Mutating a nanobody against an NmrA-like protein

The target is an NmrA-like domain-containing protein from rosids: MKEGCSKVCVTGASGCIASSLVKKLLAKGHSVHATLRDLKNESKVSLLKSLPQSEGKLVLFEADIYNPNDFDLAIEGYEFVFHQYKNTSEAAVAASKSIALSCVRAGTVKRLIYIASVVSASSLNKISVRLLLE

The starting nanobody, numbered sequentially along its chain, is: EVQLVESGGRLVRTGGSLRLSCAASGDISSIYDIGWFRQAPGKEREVVAEIPWEDVTFWHADFVKGRFTISRDNAKNTVYLQMNSLKPEDTAVYYCAALYRGSDGRVKRHWGQGTQVTVSS

Predicted starting complex, target first:
């Protein structure tokens, strides 16, 4: 029996970049919590469940940015959080703030890493969990 | 649904050792992992260690590395936490908790009743 790698949460896992990241993390032996907006989207759920090494290491959560506490269970006890968002819309900024607050509440997160095309670095750095949790 | 029963908490001196047990029963086929959490008086609950239900890997929080070891006995559906080199700051109620998928399809965490560990100086 062997100590596993890290515990990693990936939000927005139906996105192209995020799903590729989940695949890489599983291949490296990490335990992965992945969030999707809607678990009823069977094609995206099936895609993630079909990834190699997903059995026993991948858990899918439903999380909606309009419910700020939805991310708490997925992040609780986890060390690294990758947040995928699409743009700088008000909803994307609100989701990023909600994720950062959930990381602070968890107390275990070593780094919050943003996967973005465009985001204001200053607003995320003001609530930057990685500086407070390292 | 899922039932978790902790045991083994007691008073022990600094530097001592203790083993906690968590016996799982009920609908255990839905469990993803089992872990140990602890909550000291006046502090928020924190994760100590976790082990996947169907994998041979495990994880420990940095603050207990080298001192605590999580393990699983599949024949007994029981998860253990071996705690060595105990310190007064390890004093807490220790909870066993399972991450599982409920009948409504949502992922949930089920908590045991807790077992008190007290480390005297």
């Amino acid at each position: 029996m062997k100590e596993g790698c890290s515990k990693v949460c990936v939000t927005g896992a139906s996105g192209c970049i995020a799903s590729s990241l989940v695949k890489k993390l599983l291949a490296k032996g990490h335990s992965v919590h992945a969030t999707l907006r809607d678990l009823k989207n069977e094609s995206k759920v099936s895609l993630l469940k079909s990834l190699p090494q997903s059995e026993g290491k991948l858990v899918l959560f439903e999380a909606d940015i309009y419910n700020p506490n939805d991310f708490d269970l997925a992040i609780e006890g986890y060390e690294f959080v990758f947040h995928q968002y699409k743009n700088t819309s008000e909803a994307a900024v609100a989701a990023s703030k909600s994720i950062a607050l959930s990381c602070v509440r968890a107390g275990t997160v070593k780094r919050l890493i943003y996967i973005a095309s465009v985001v204001s670095a200053s607003s995320l750095n003001k609530i930057s969990v990685r500086l407070l949790l390292e | 649904e899922v039932q978790l029963v902790e045991s083994g908490g007691r008073l022990v001196r600094t530097g001592g050792s203790l083993r906690l047990s968590c016996a799982a029963s009920g609908d255990i086929s839905s469990i993803y992992d089992i872990g140990w959490f602890r909550q000291a008086p006046g502090k928020e609950r924190e994760v100590v260690a976790e082990i996947p239900w169907e994998d041979v890997t495990f994880w420990h929080a940095d603050f207990v590395k080298g001192r605590f070891t999580i393990s699983r006995d599949n024949a007994k559906n029981t998860v253990y936490l071996q705690m060595n080199s105990l310190k007064p700051e390890d004093t807490a109620v220790y909870y066993c908790a399972a991450l599982y998928r409920g009948s409504d399809g949502r992922v949930k965490r089920h908590w045991g009743q807790g077992t008190q560990v007290t480390v005297s100086s």

Every structure and outcome here comes from computational prediction, not from an experiment.

Gain, loss or no change from V56D? Val56, in the nanobody's CDR2 loop, shares a backbone hydrogen bond with target Lys2. The prediction is a gain, and this variant becomes the current lead, the base for further mutations. Asp56 only grazes Lys2, and binder Phe37 loses contact with target Glu76, so the contacts don't explain the improvement.

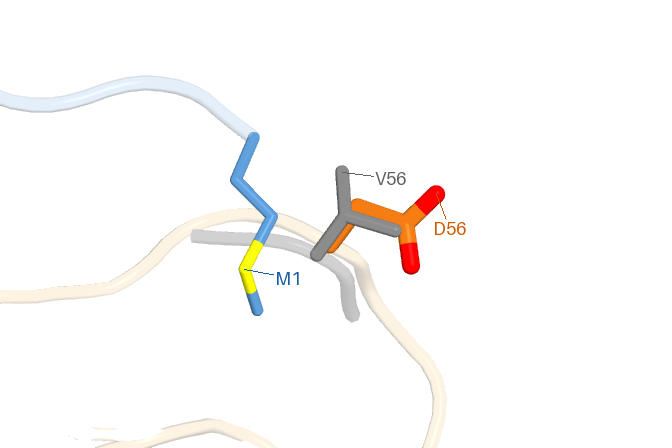
V56D beside target Met1, with the old side chain in gray, the new one in orange and the target in blue. Throughout, dashed lines are the polar contacts of just the one model drawn; the discussion ignores those that don't recur across predictions.

Briefly, what does P52F do to binding? Pro52, also in CDR2, hardly reaches target Gly56. The mutation improves predicted binding and joins the current lead. Phe52 rests against Ser31 on a target strand, binder Phe37 regains its contact, and binder Glu54 meets target Glu55 despite their like charges. The larger ring probably fills space that proline leaves empty.

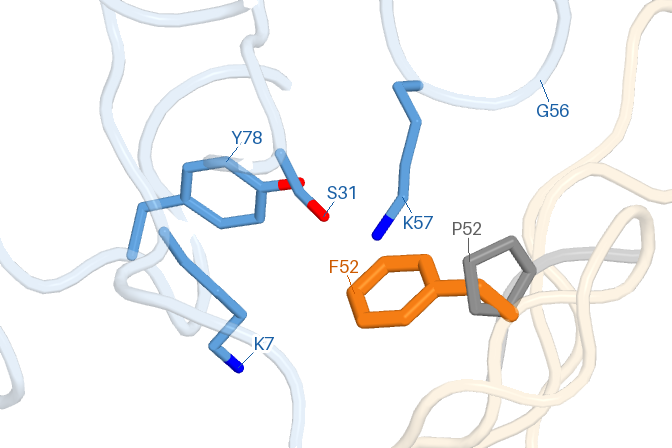
P52F among target Lys7, Ser31, Gly56, Lys57 and Tyr78.

What's the likely effect of R106K? Arg106, in CDR3, forms a salt bridge with target Glu62. No real change is predicted, so the current lead keeps arginine. Lysine makes the same bridge, which suggests that either positive side chain will serve.

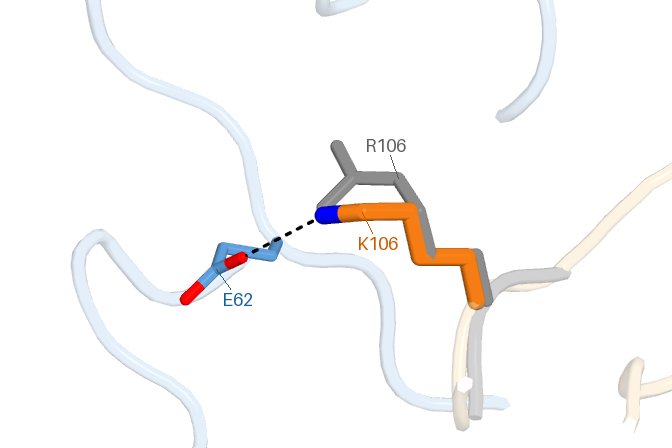
R106K beside target Glu62.

In what direction, if any, would E54R, W59Y and V107T together move binding? In CDR2, Glu54 lies against target Glu55 and Gly56, while Trp59 touches target Lys7 and hydrogen-bonds to Glu79. In CDR3, Val107 sits on target Val59 and Phe61. Predicted binding moves sharply upward, and all three mutations enter the current lead.

Arg54 removes a pairing of negative charges and hydrogen-bonds to the target backbone at Glu55 and Leu58. Tyr59 lies along target Gly4 through Lys7, bonding to Ser31 and the backbone of Cys5. Thr107 keeps valine's packing and adds a hydrogen bond to the backbone of target Leu60, while binder Arg101 loses its own bond there. Binder Asp56 also recovers the backbone bond with target Lys2. Each mutation plausibly helps, but this trial cannot divide the credit.

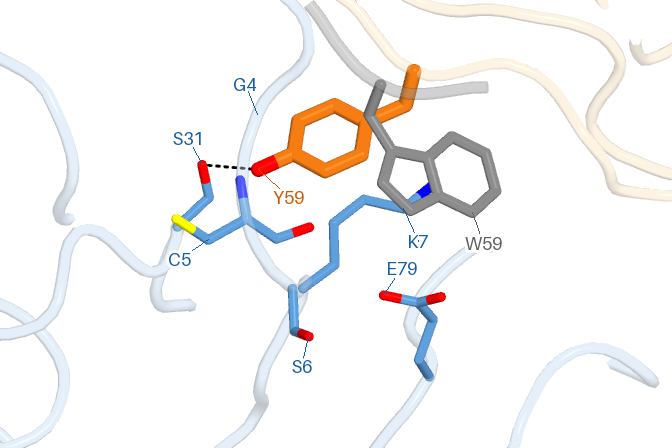
W59Y with target Gly4 through Lys7, Ser31 and Glu79.

Is the nanobody a worse binder than the current lead after G105Y? Gly105, in CDR3, just brushes target Leu39. No, it is predicted to bind about the same, and glycine stays. Tyrosine scarcely reaches Leu39 either, so its ring seems to add nothing to the interface.

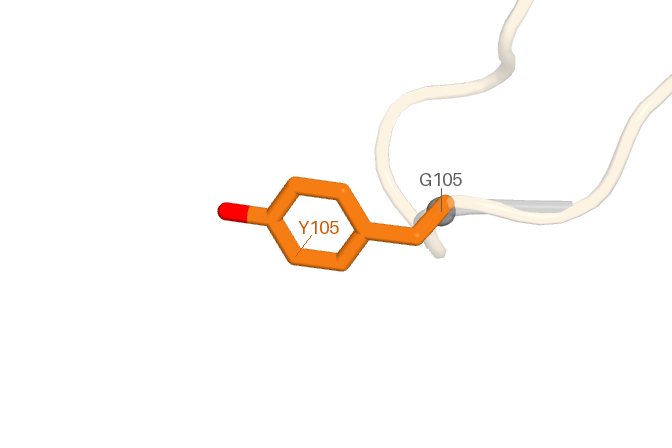
G105Y, with no target residue close enough to draw.

Gain, loss or no change from F58V, Y59D and R106Y together? In CDR2, Phe58 covers target Met1, Lys2 and Glu3 and makes backbone hydrogen bonds with Lys2 and Gly4. Binder Tyr59 holds the adjoining stretch, and Arg106 pairs with target Glu62. The prediction is a large loss, and the set is dropped. The nanobody can no longer be placed reliably on the target. Losing two packed rings and a salt bridge could explain this, though no single mutation can be blamed.

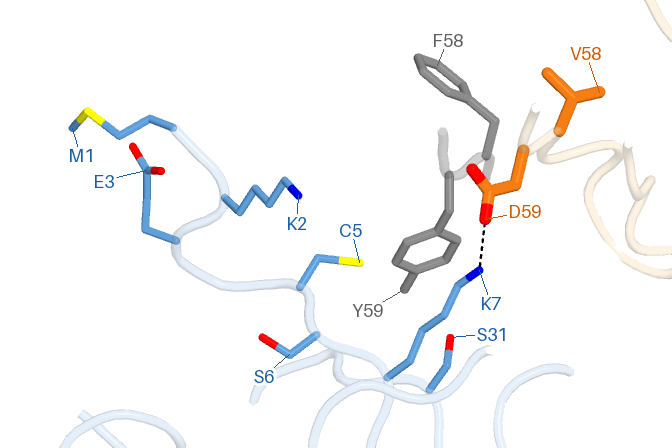
Y59D and F58V with target Met1 through Glu3, Cys5 through Lys7, and Ser31.

Briefly, what does G105A do to binding? It adds a methyl group to the binder glycine that skims target Leu39. It severely impairs predicted binding and is set aside. No dependable binding position emerges, and the contacts offer no explanation. Simple crowding or a strict need for glycine would not fit, since the much larger tyrosine is tolerated.

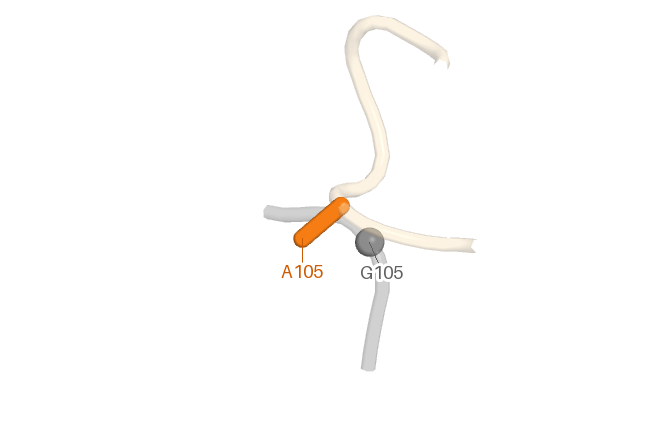
G105A, with no target residue within drawing distance.

What's the likely effect of R54F? Binder Arg54 touches target Gly56 and bonds to the backbone of Glu55 and Leu58. A loss in binding is predicted, so arginine stays. Phe54 leans on Glu55 and Gly56, but its side chain cannot donate hydrogen bonds, which is probably the cost. Nearby, binder Asp56 loses its backbone bond with target Lys2.

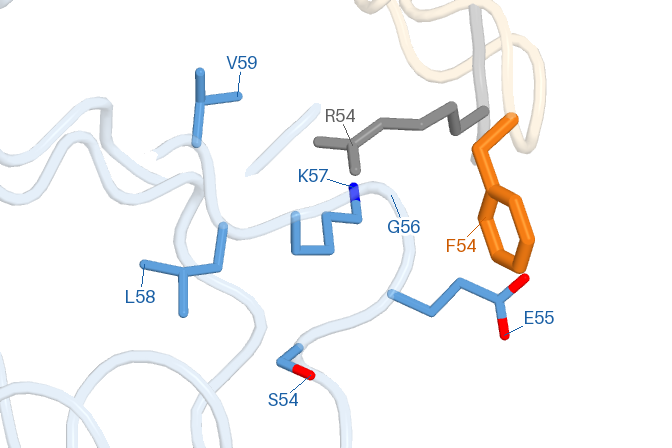
R54F beside target Ser54 through Val59.

In what direction, if any, would K108Y move binding? Lys108, in CDR3, makes only glancing contact with target Leu73. Predicted binding moves steeply downward, and the current lead stands. The modelled complex becomes uncertain, and so faint an original contact does not account for the drop.

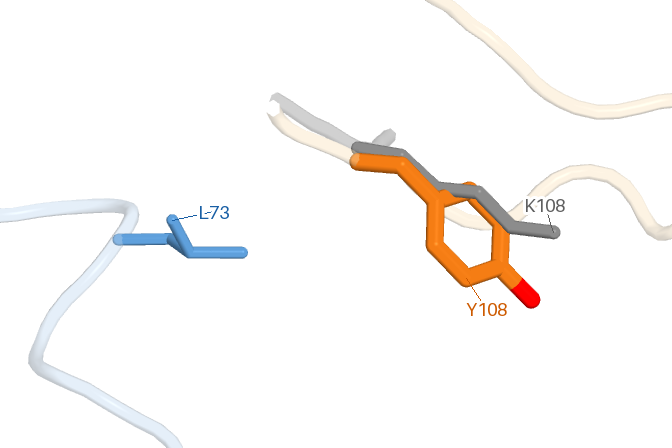
K108Y beside target Leu73.

Does Y59L make a worse binder than the current lead? Binder Tyr59 lines target Gly4 through Lys7 and hydrogen-bonds to Cys5 and Ser31. Yes, it is predicted to bind worse, so tyrosine stays. Leucine still touches Gly4, Cys5 and Lys7 but gives up Ser6 and both hydrogen bonds. A salt bridge gained between binder Arg45 and target Glu76 does not make up the difference. Hydrophobic bulk alone appears to be a poor substitute for a ring with a hydroxyl.

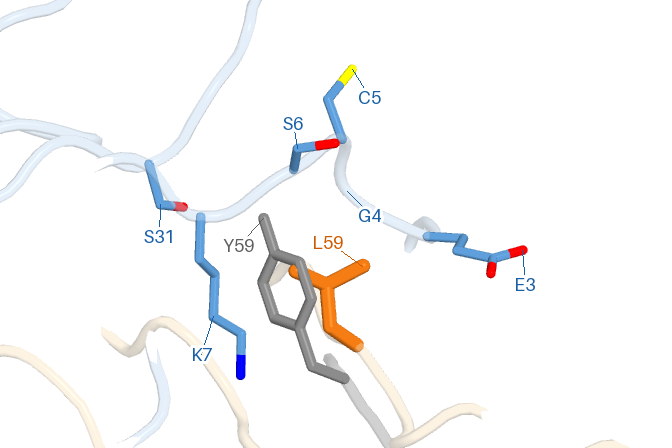
Y59L with target Glu3 through Lys7 and Ser31.

Gain, loss or no change from F58T? Binder Phe58 lies across the target's first three residues, its backbone paired with Lys2 and Gly4. A large loss is predicted, and the mutation is discarded. Thr58 finds no consistent contact, the nanobody shifts, and its Ile51 and Phe52 part from target Met1 and Lys7, respectively. The ring may help seat the whole CDR2 loop.

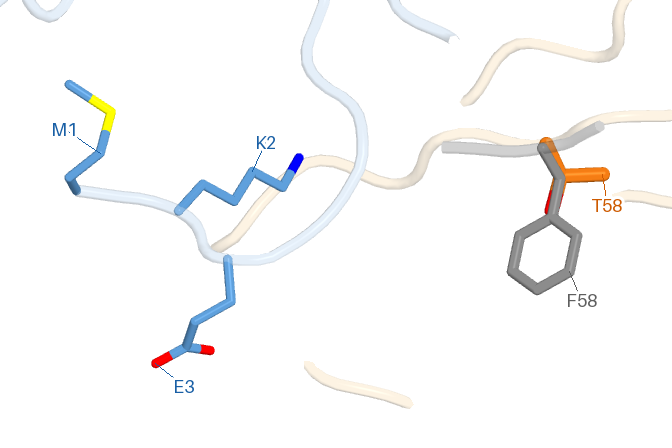
F58T beside target Met1, Lys2 and Glu3.

Briefly, what does R109M do to binding? Arg109, in CDR3, rests on target Leu73 and forms a salt bridge with Glu76. The mutation greatly impairs predicted binding and is not kept. There is no trustworthy arrangement to inspect, but methionine offers a long side chain without a charge, so the missing salt bridge is a reasonable suspect.

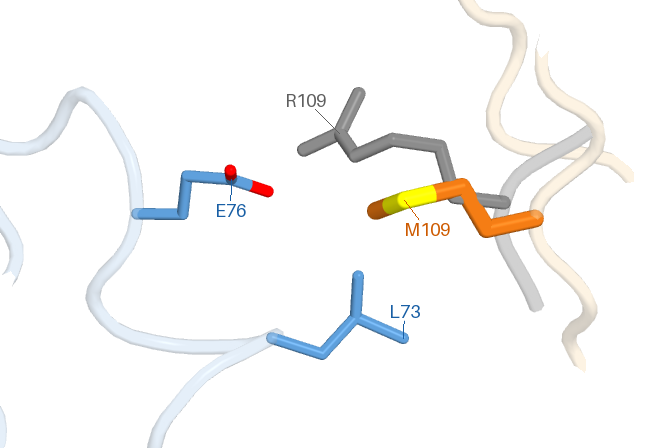
R109M overlaid on the current lead's pose, with target Leu73 and Glu76.

What's the likely effect of T107F? Binder Thr107 nestles against target Val59 and Phe61 and bonds to the backbone of Leu60. A large loss in binding is expected, so threonine stays. The variant's placement is uncertain. Phenylalanine lacks the hydroxyl and is probably too bulky for a spot that accommodates both valine and threonine.

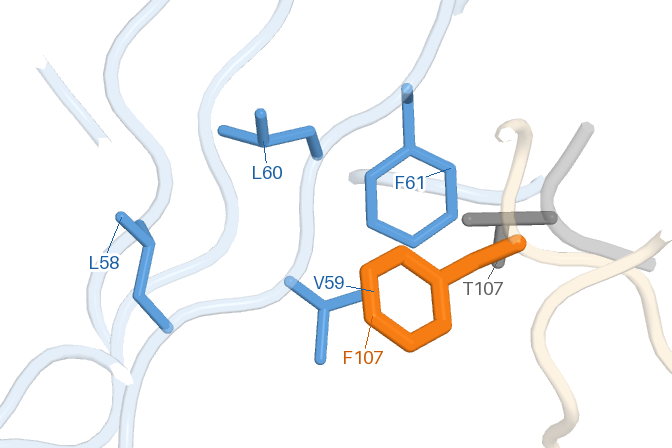
T107F overlaid on the current lead's pose, with target Leu58 through Phe61.

In what direction, if any, would F58I move binding? It puts another hydrophobic residue where binder Phe58 covers target Met1 through Glu3. Computed binding moves far downward, and the current lead is unchanged. Ile58 holds no stable contact, and binder Arg54 loses its bond to target Glu55. Like threonine and valine, isoleucine branches close to the backbone, and it apparently cannot supply the ring's reach and flat face.

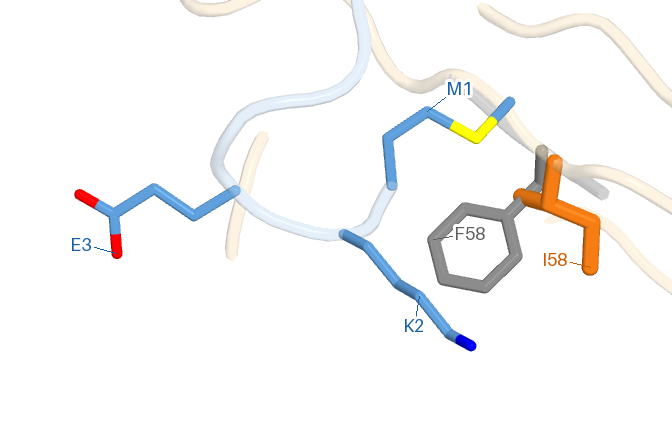
F58I beside target Met1, Lys2 and Glu3.

Is the nanobody a worse binder after R54Y? This puts a ring with a hydroxyl where its Arg54 bonds to the backbone of target Glu55 and Leu58. Yes, it is predicted to bind worse than the current lead, which stays. Tyr54 behaves like phenylalanine, touching target Glu55 and Gly56 without either bond. One hydroxyl on a rigid ring seems unable to replace arginine's flexible reach and multiple donors.

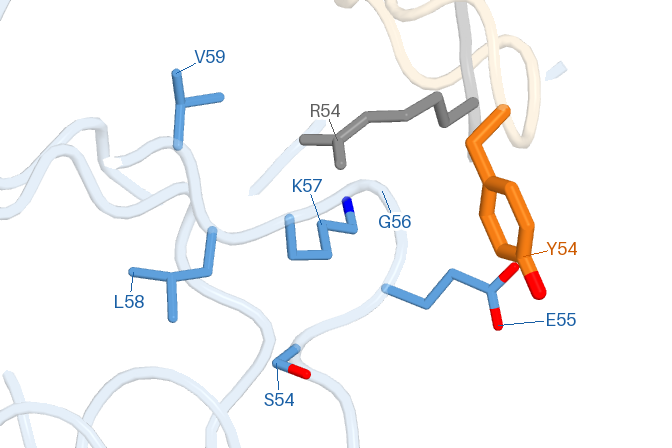
R54Y beside target Ser54 through Val59.

Gain, loss or no change from Y32F, F52I and Y59D together? Tyr32, in CDR1, touches target Val59. Binder Phe52 meets target Lys7, Ser31 and Tyr78, while Tyr59 follows target Gly4 through Lys7. The prediction is a large loss, and none is carried forward. No reliable complex forms in the model. Y59D is a suspect, since replacing that tyrosine with leucine also hurts, but the three effects cannot be separated.

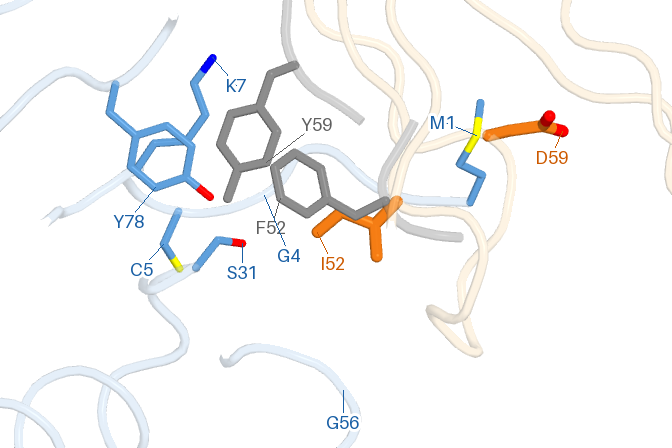
Y59D and F52I overlaid on the current lead's pose, with target residues including Cys5, Lys7, Ser31 and Tyr78.

Briefly, what do L99Y, G105I and T107Y together do to binding? In CDR3, Leu99 contacts target Phe61 and Leu73, Gly105 grazes target Leu39, and Thr107 holds target Val59 through Phe61. They strongly impair predicted binding and are dropped. The model cannot position this variant with confidence. Three larger side chains may overcrowd the loop, consistent with T107F, though their individual shares are unknown.

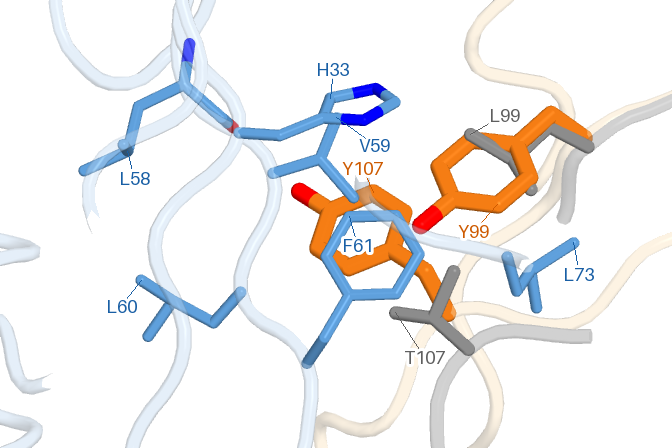
T107Y and L99Y overlaid on the current lead's pose, with target His33, Leu58 through Phe61, and Leu73.

The best design overall carries P52F, E54R, V56D, W59Y and V107T. Its interface is modelled with confidence, and it is predicted to bind far better than the start.

Its sequence is: EVQLVESGGRLVRTGGSLRLSCAASGDISSIYDIGWFRQAPGKEREVVAEIFWRDDTFYHADFVKGRFTISRDNAKNTVYLQMNSLKPEDTAVYYCAALYRGSDGRTKRHWGQGTQVTVSS

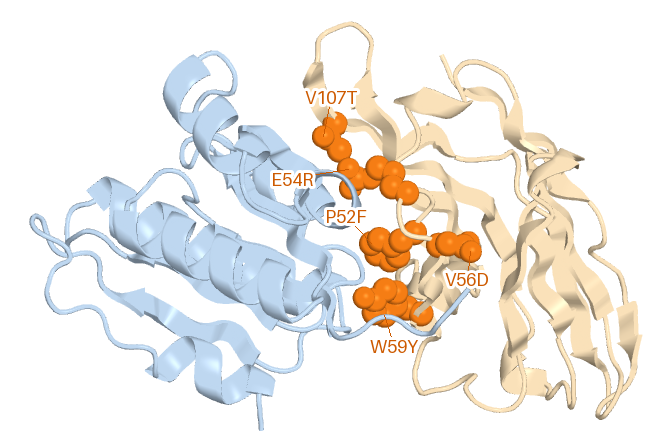
The final complex, with the target in pale blue, the binder in pale orange and side chains that differ from the start as orange spheres.

Against this target, the predictions favor a CDR2 that pairs with the N-terminal backbone and presents aromatic side chains: Phe52 toward target Lys7 and Ser31, Phe58 over the first three residues, and Tyr59 for both packing and hydrogen bonds. Binder position 54 does best with arginine reaching the target backbone, and Asp56 is preferred to valine for unclear reasons.

In CDR3, they favor a compact residue such as threonine at 107, arginine or lysine at 106 facing target Glu62, and Arg109 facing target Glu76, with Leu99 retained against target Phe61 and Leu73. They argue against rings at binder positions 54 and 107, smaller branched residues at 58, leucine at 59 and removing the charge at 109. G105A and K108Y are also best avoided, a reminder that a residue with little target contact is not necessarily free to change.